Minibinder designs against the autoproteolytic subunit of DNA polymerase V

Target sequence: MYYKASFSTKCYIPLVLSPVCAGFPSPATDYIDKKIDLNEYIVKHPEATFYVKCQGDSMLGAGIHPGDILVVDRSLIAANGNIVVAVVNGEFTVKKLIMRGKNIFLAAENQNYSDLLITECMEFEIWGVVTTVIHSV

Starting binder sequence: SPPLRRFRIEVPPEDVAAFRADVLRRFPGVSLSAAQPGSDTVDIAVENGADELRRAYPGLRELAPGELLDVN

Modelled complex:
């Protein structure tokens, strides 16, 4: 048995759209029943997408809390300002990627944590880009 | 590409640091959950060499499809 997203099962559930997004209600927009499969809606590259559970609190300022599920796309090329799952010296971490010139920093979104400058003596890999945070209430 | 294999192991708290160092030395291609104070579990992710890893550490349990890796 291997672990990856399945394309053979679809579950379309109504997405109710607000008619007041433009400030003027419309009868047609009040009743548009757009159906989405949440896997299709969120997961753009199923073969390269993984779910992980956030354990730390270093990203609270980005709305990522302990216990949240992170949707991580490993096919994306990370850009400056992306939230990434990185591996630093063999350990997973979730941080904001900051690229300034040739320097790479992994920044927390929590004032209780320091930014990490990635040096040439560190093992460093961007494992994937966090595209969605799933927070249960 | 090889599938990501994911494992969890319980390690006595006094041995966690030595265990983590030994895994990273012997299997440089693995990724570990970050060390957490008071935690006696270690999550390990690997794409290649999972069988060798499991033989080296018989206490590893492979995560079920609905179980998630912890990241820090």
């Amino acid at each position: 048995m291997y672990y990856k997203a399945s394309f053979s099962t679809k579950c379309y559930i109504p997405l109710v759209l607000s008619p007041v997004c433009a400030g003027f209600p419309s009868p047609a927009t009040d009743y548009i029943d757009k159906k989405i499969d949440l896997n299709e809606y969120i997961v753009k590259h199923p073969e390269a997408t993984f779910y992980v559970k956030c354990q730390g609190d270093s990203m609270l300022g980005a709305g990522i809390h302990p216990g949240d599920i992170l949707v991580v796309d490993r096919s994306l090329i990370a850009a400056n300002g992306n939230i990434v799952v990185a591996v630093v010296n063999g350990e997973f971490t979730v941080k904001k990627l900051i690229m300034r010139g040739k320097n790479i920093f992994l920044a927390a979104e929590n004032q209780n944590y320091s930014d990490l400058l990635i040096t040439e003596c560190m093992e460093f890999e961007i494992w994937g880009v966090v595209t969605t945070v799933i927070h249960s209430v | 590409s090889p599938p990501l294999r994911r494992f969890r192991i319980e390690v006595p708290p006094e041995d966690v640091a030595a265990f983590r160092a030994d895994v990273l030395r012997r299997f440089p291609g693995v990724s570990l959950s970050a060390a957490q104070p008071g935690s006696d579990t270690v999550d390990i992710a690997v794409e290649n060499g999972a069988d060798e890893l499991r033989r080296a550490y018989p206490g590893l349990r492979e995560l079920a499809p609905g179980e998630l890796l912890d990241v820090n």

The target is the autoproteolytic subunit of bacterial DNA polymerase V, an error-prone translesion polymerase, and the binder has 72 residues. All structures and binding effects described here come from computational models, and none is an experimental measurement.

The site is mostly strand, covering target residues F50 to C54, I69, V87, E91 to K95 and W127, with loop residues such as Q55, R74 and G90 around them. The binder's C-terminal tail, L68 to N72, runs along target Y51 to Q55 and reaches F92 to V94. Its second strand pairs with the backbone of target G90 and F92. Binder L4 lies against target F50 and W127, while binder R20 and E47 form salt bridges with target E91 and R74, respectively. Each design mutates the parent, meaning the best binder so far, and is compared with it.

Design 1. L4A/N72Q changes both ends of the binder. L4 rests on target F50 and W127, and the backbone of N72 hydrogen-bonds to target T93 and V94. The design ranks far worse than the starting binder. It has no reliable modelled pose, so its contacts are unknown. Alanine probably covers too little of the aromatic pair, but the glutamine may also contribute.

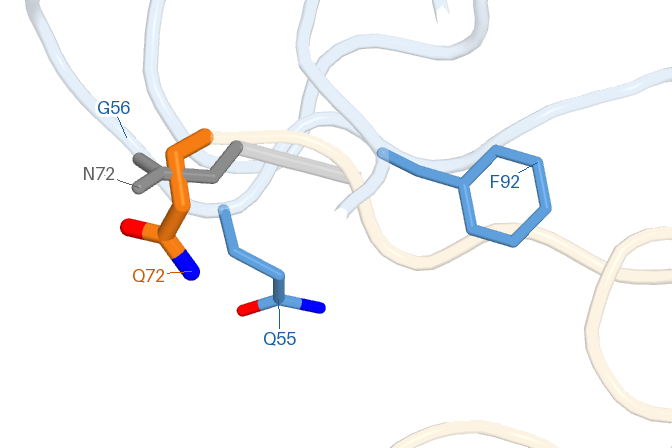
N72Q near target Q55, G56 and F92, with the old side chain in gray, the new one in orange and target residues in blue. Dashes in these pictures mark polar contacts in a single prediction; the text counts only contacts that most of the models share.

Design 2. In R6V/L32F/E67R, only L32 has steady target contacts to begin with, through backbone hydrogen bonds from the second strand to target G90 and F92. The predicted effect is negative, and the model cannot place the binder with confidence. Extra bulk at 32 might disturb the strand, though the charge changes at 6 and 67 cannot be ruled out.

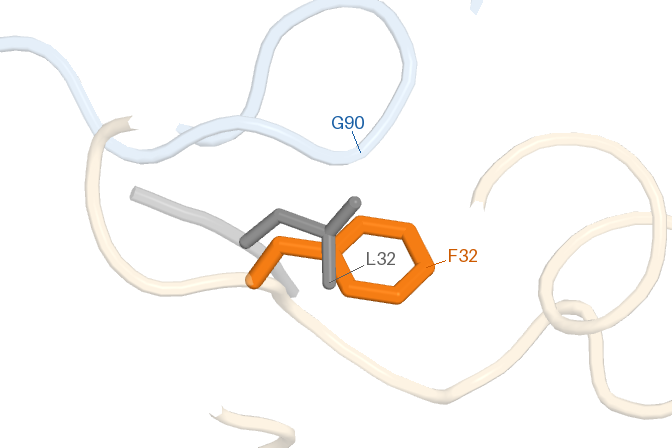
L32F beside target G90.

Design 3. R6H/L32K/V71I alters the non-contacting R6, the strand-pairing L32 and the tail residue V71. That valine sits among target V52, F92 and V94 and bonds to the backbone of target K53 and Q55. This binder is predicted to bind much more weakly, with no dependable pose. Isoleucine may crowd a snug site, or lysine may be a poor substitute for a hydrophobic strand residue.

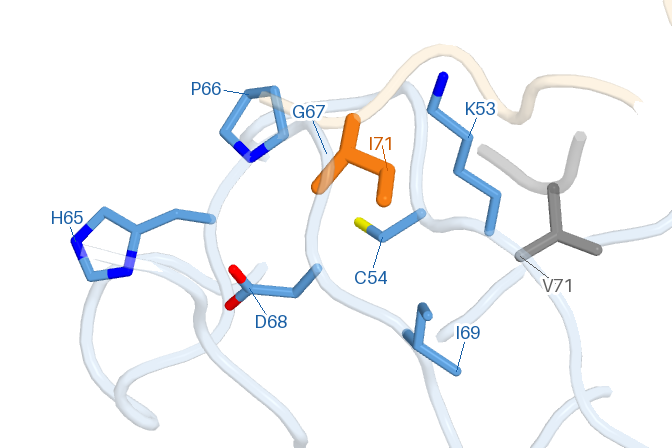
V71I, overlaid on the parent's pose, with target K53, C54 and H65 to I69.

Design 4. A35R/L68M/L69K changes a loop alanine that grazes target E91, along with two tail leucines. L68 nestles against target Y51, V52, K53 and I69, while L69 pairs with the backbone of target K53 and touches F92. The combination is expected to hurt badly, and its placement is uncertain. One plausible cause is that K69 brings a positive charge to a nonpolar contact close to target K53.

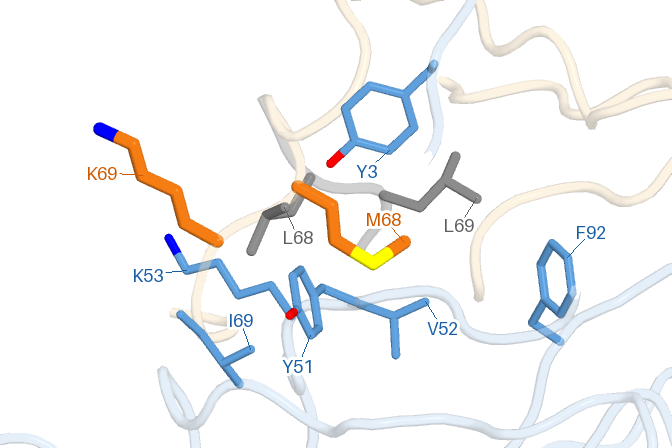
L68M/L69K, superimposed on the parent's pose, with target Y3, Y51, V52, K53, I69 and F92.

Design 5. N72Y replaces the last residue, which holds target T93 and V94 through its backbone. The design is predicted to bind much more tightly and becomes the parent. Y72 keeps those hydrogen bonds and adds contact with target Q55. Elsewhere, binder S33 meets target F92, binder A45 shifts from F92 toward W127, and binder L4 loses target F50. The ring probably helps by covering more surface at the end of an already anchored tail.

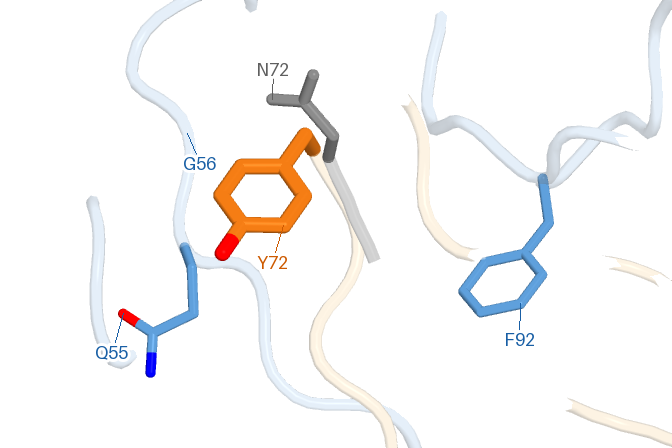
N72Y with target Q55, G56 and F92.

Design 6. D43R reverses a charge on the binder's third strand, where the aspartate only brushes target F92. It ranks far worse, and no trustworthy pose emerges. So slight a contact does not explain the loss, although a long, positive side chain could interfere with the binder's own fold or its nearby tail.

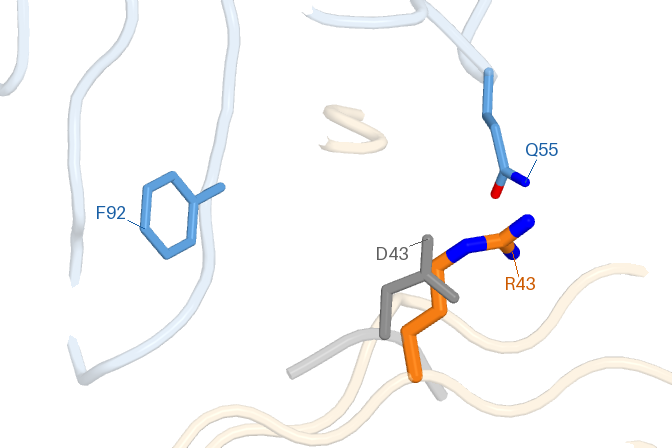
D43R near target Q55 and F92.

Design 7. L32Y/D70E enlarges two side chains. L32 pairs with the backbone of target G90 and F92, and D70 lies against target Q55 and hydrogen-bonds to it. The predicted effect is strongly negative, and the binding geometry is unresolved. Tyrosine may be too large for the strand position, or the longer glutamate may miss Q55.

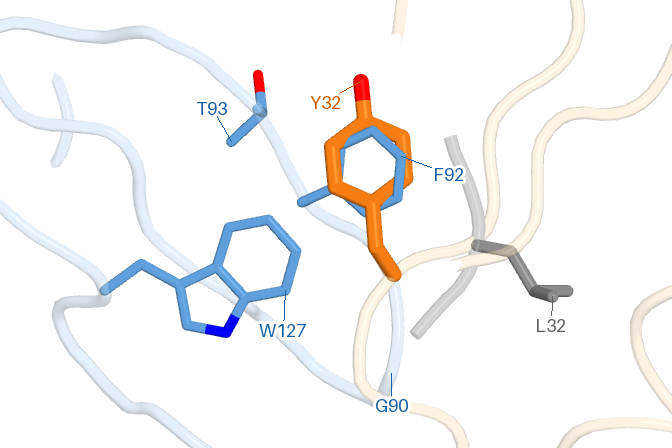
L32Y, placed on the parent's pose, with target G90, F92, T93 and W127.

Design 8. P3F/S33N changes an N-terminal proline with no steady target contact and a second-strand serine that touches target F92. The pair is expected to help, and both mutations carry forward in the new parent. F3 makes no lasting contact either, and N33 stays against F92. Binder S31 loses target V87, and binder A45 loses target W127. These contacts do not account for the gain, which cannot be assigned to either mutation.

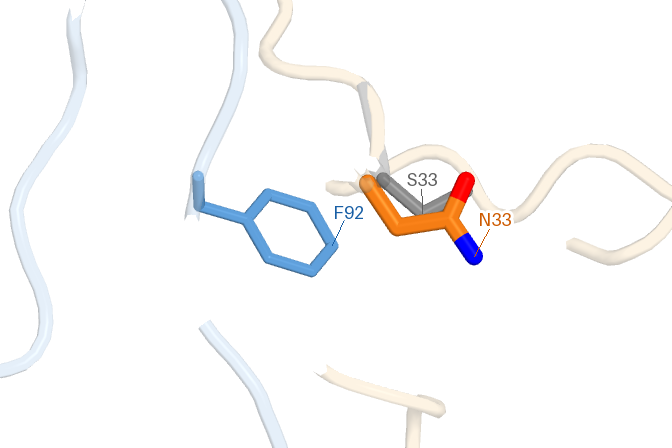
S33N against target F92.

Design 9. A45Y puts a large ring on the third strand, where alanine just skims target F92. Predicted binding is essentially unchanged, so the parent stays. Y45 hydrogen-bonds to target R74 and W127 and leans on W127, while binder L4 regains target F50. The cost of accommodating the ring and burying polar groups may offset these added contacts.

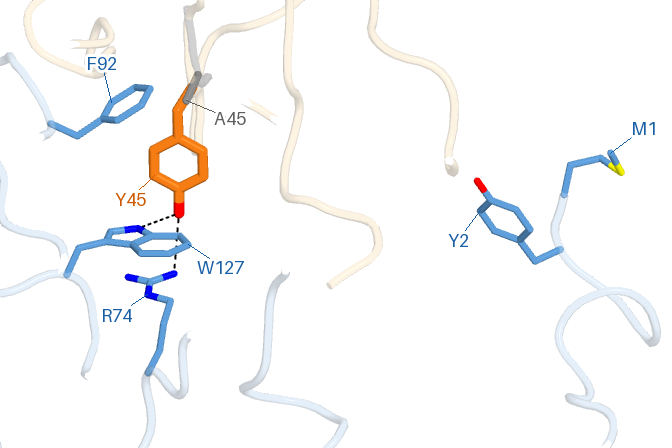
A45Y with target M1, Y2, R74, F92 and W127.

Design 10. F3L/L32F/A45P replaces F3, which has no steady partner, L32, which pairs with target G90 and F92, and A45, at the fringe of F92. The design ranks far worse. L3 reaches target Y2, F32 keeps the backbone bonds, and P45 touches target F92. Binder L69 moves from target F92 to V52, binder L24 loses target G90, and binder L4 regains target F50. Proline lacks a backbone NH and may weaken the third strand, but L32F, also present in design 2, is another suspect.

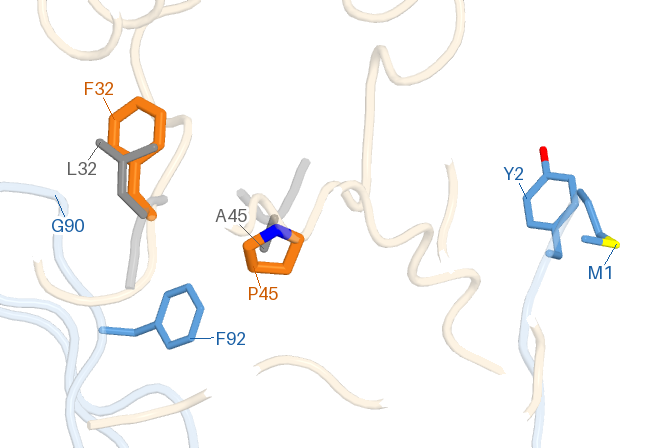
L32F/A45P with target M1, Y2, G90 and F92.

Design 11. A34Y sits just past the second strand, where the parent's alanine has a backbone hydrogen bond to target F92. The mutant is predicted to bind more weakly. Y34 keeps that bond and adds contact with target E91 and T93, so no lost interaction explains the result. The rigid ring or its hydroxyl may fit this spot poorly.

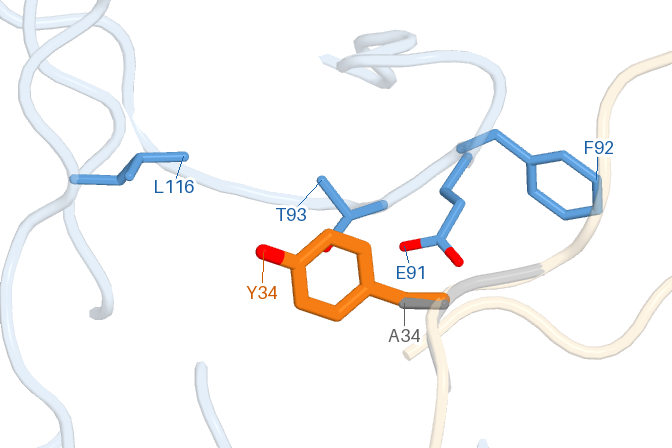
A34Y with target E91, F92, T93 and L116.

Design 12. F3K/A35I/D70G changes the non-contacting F3, an alanine at the edge of target E91, and the aspartate bonded to target Q55. The predicted effect is large and negative, and the model settles on no clear pose. Glycine removes the side chain that engages Q55 and probably loosens the tail, though the other mutations may share the blame.

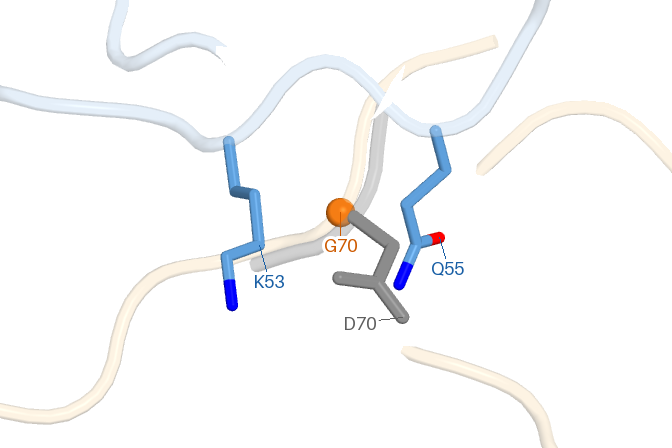
D70G near target K53 and Q55.

Design 13. P65L/L69Q alters a proline ahead of the tail, which has no steady target contact, and the leucine that pairs with target K53 and touches F92. These mutations are expected to hurt severely, and the pose is unreliable. As in design 4, a polar residue at 69 may give up useful hydrophobic contact. Losing the proline could also make the approach to the tail more flexible.

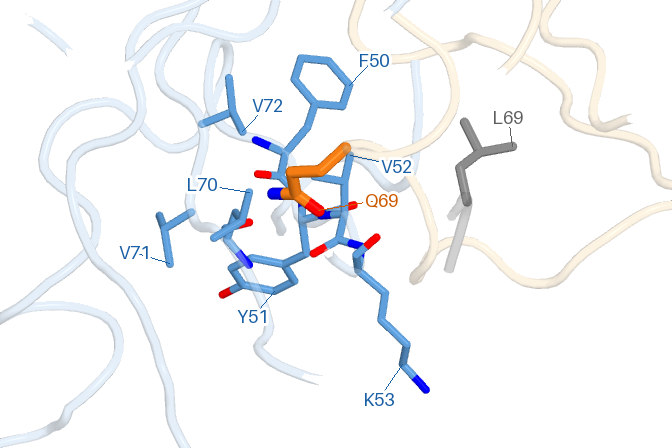
L69Q, overlaid on the parent's pose, with target F50 to K53 and L70 to V72.

Design 14. F3A/R6M/A34L changes F3, still without a steady partner, R6, which in this parent touches target Y3, and A34, backbone-bonded to target F92. The design ranks better and becomes the parent, with all three mutations. A3 and M6 make no steady target contact, and binder L4 returns to target F50. L34 keeps the backbone bond and lies against target E91 and T93. Tyrosine reaches the same residues in design 11, so leucine's smaller, nonpolar shape may fit better, but the gain could also come from positions 3 and 6.

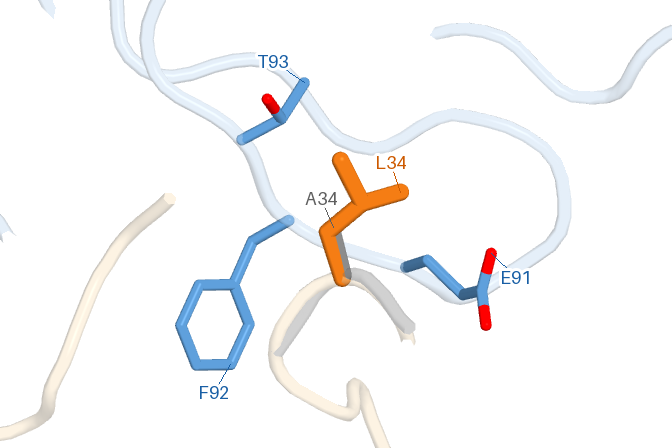
A34L with target E91, F92 and T93.

Design 15. L4I/S31I introduces isoleucine in place of the leucine on target F50 and W127 and the second-strand serine on target F92. The design is predicted to bind more weakly. I4 retains its aromatic partners, and I31 spreads across target V87, E91 and F92. Binder M6 and A45 pick up target Y3 and F92, respectively. However, binder N33 loses target F92, binder L34 loses target T93, and the salt bridge from binder E47 to target R74 breaks. The branched side chains may nudge the binder out of its previous fit.

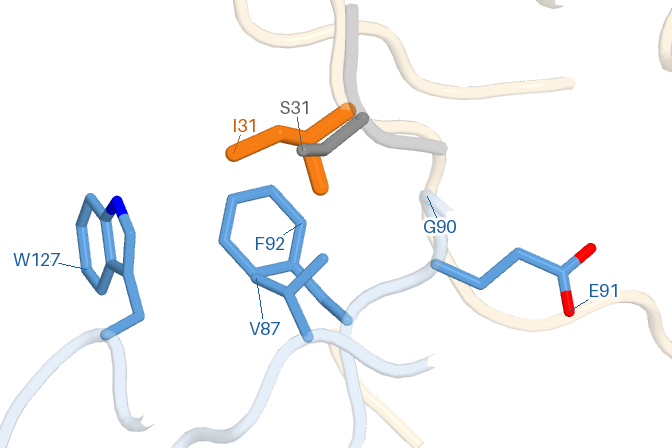
S31I with target V87, G90, E91, F92 and W127.

Design 16. L4H/L24Y replaces the leucine on target F50 and W127 and a helix leucine that meets target G90. It ranks far worse. H4 leaves F50 and only grazes target R74 and W127. Y24 stays on G90 and hydrogen-bonds to its backbone, and the backbone of binder A35 bonds to target E91. These polar gains probably fail to replace leucine's cover of the aromatic patch, although Y24 could carry a cost of its own.

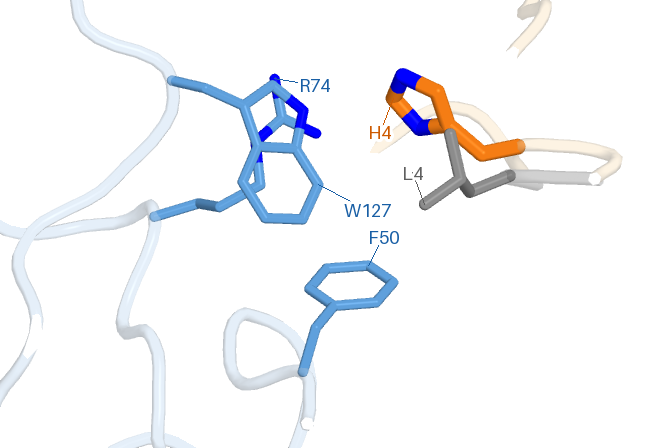
L4H with target F50, R74 and W127.

Design 17. R20E/E47T changes the helix arginine that forms a salt bridge with target E91 and the loop glutamate that forms one with target R74. The binder is predicted to bind far more weakly and cannot be positioned with confidence. E20 would probably repel E91, and T47 has no charge to offer R74, but their separate effects are unknown.

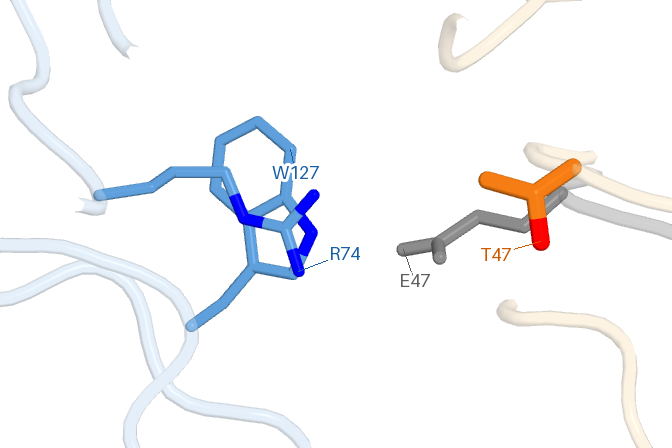
E47T, superimposed on the parent's pose, with target R74 and W127.

The best binder overall is design 14, which differs from the start by P3A/R6M/S33N/A34L/N72Y. It ranks far better than the starting binder, and its interface is modelled with confidence.

Final sequence: SPALRMFRIEVPPEDVAAFRADVLRRFPGVSLNLAQPGSDTVDIAVENGADELRRAYPGLRELAPGELLDVY

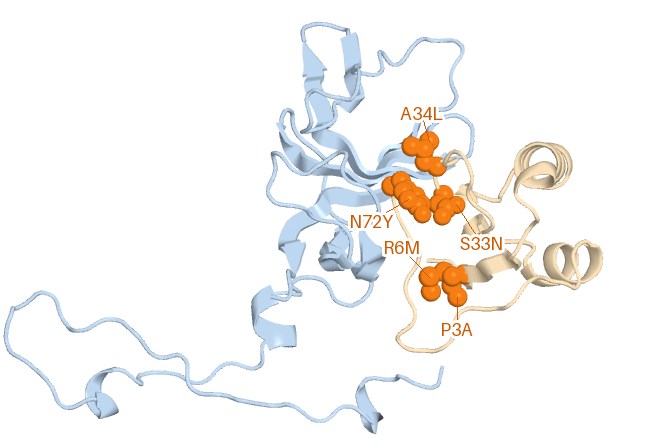
The final complex, with the target in pale blue, the binder in pale orange and side chains that differ from the start as orange spheres.

The predictions favor a binder that pairs with the target's backbone in two places: binder 32 and 34 along target G90 and F92, and the tail along target K53 to Q55. In the tail, they favor hydrophobic L68, L69 and V71 over the surface around target V52 and F92, with D70 and Y72 engaging target Q55. Tyrosine at 72 is the only improvement traced to a single mutation. The preferred design also has leucine at 4 for target F50 and W127, leucines at 24, 32 and 34, small polar residues at 31 and 33, and R20 and E47 opposite target E91 and R74.

On their own, arginine at binder 43 and tyrosine at 34 are predicted to hurt, while tyrosine at 45 adds contacts without benefit. The predictions also disfavor designs with polar residues at 69, aromatics or lysine at 32, proline at 45, replacements for L4 or D70, or both salt bridges removed. Those warnings are less certain, because each comes from mutations made in combination.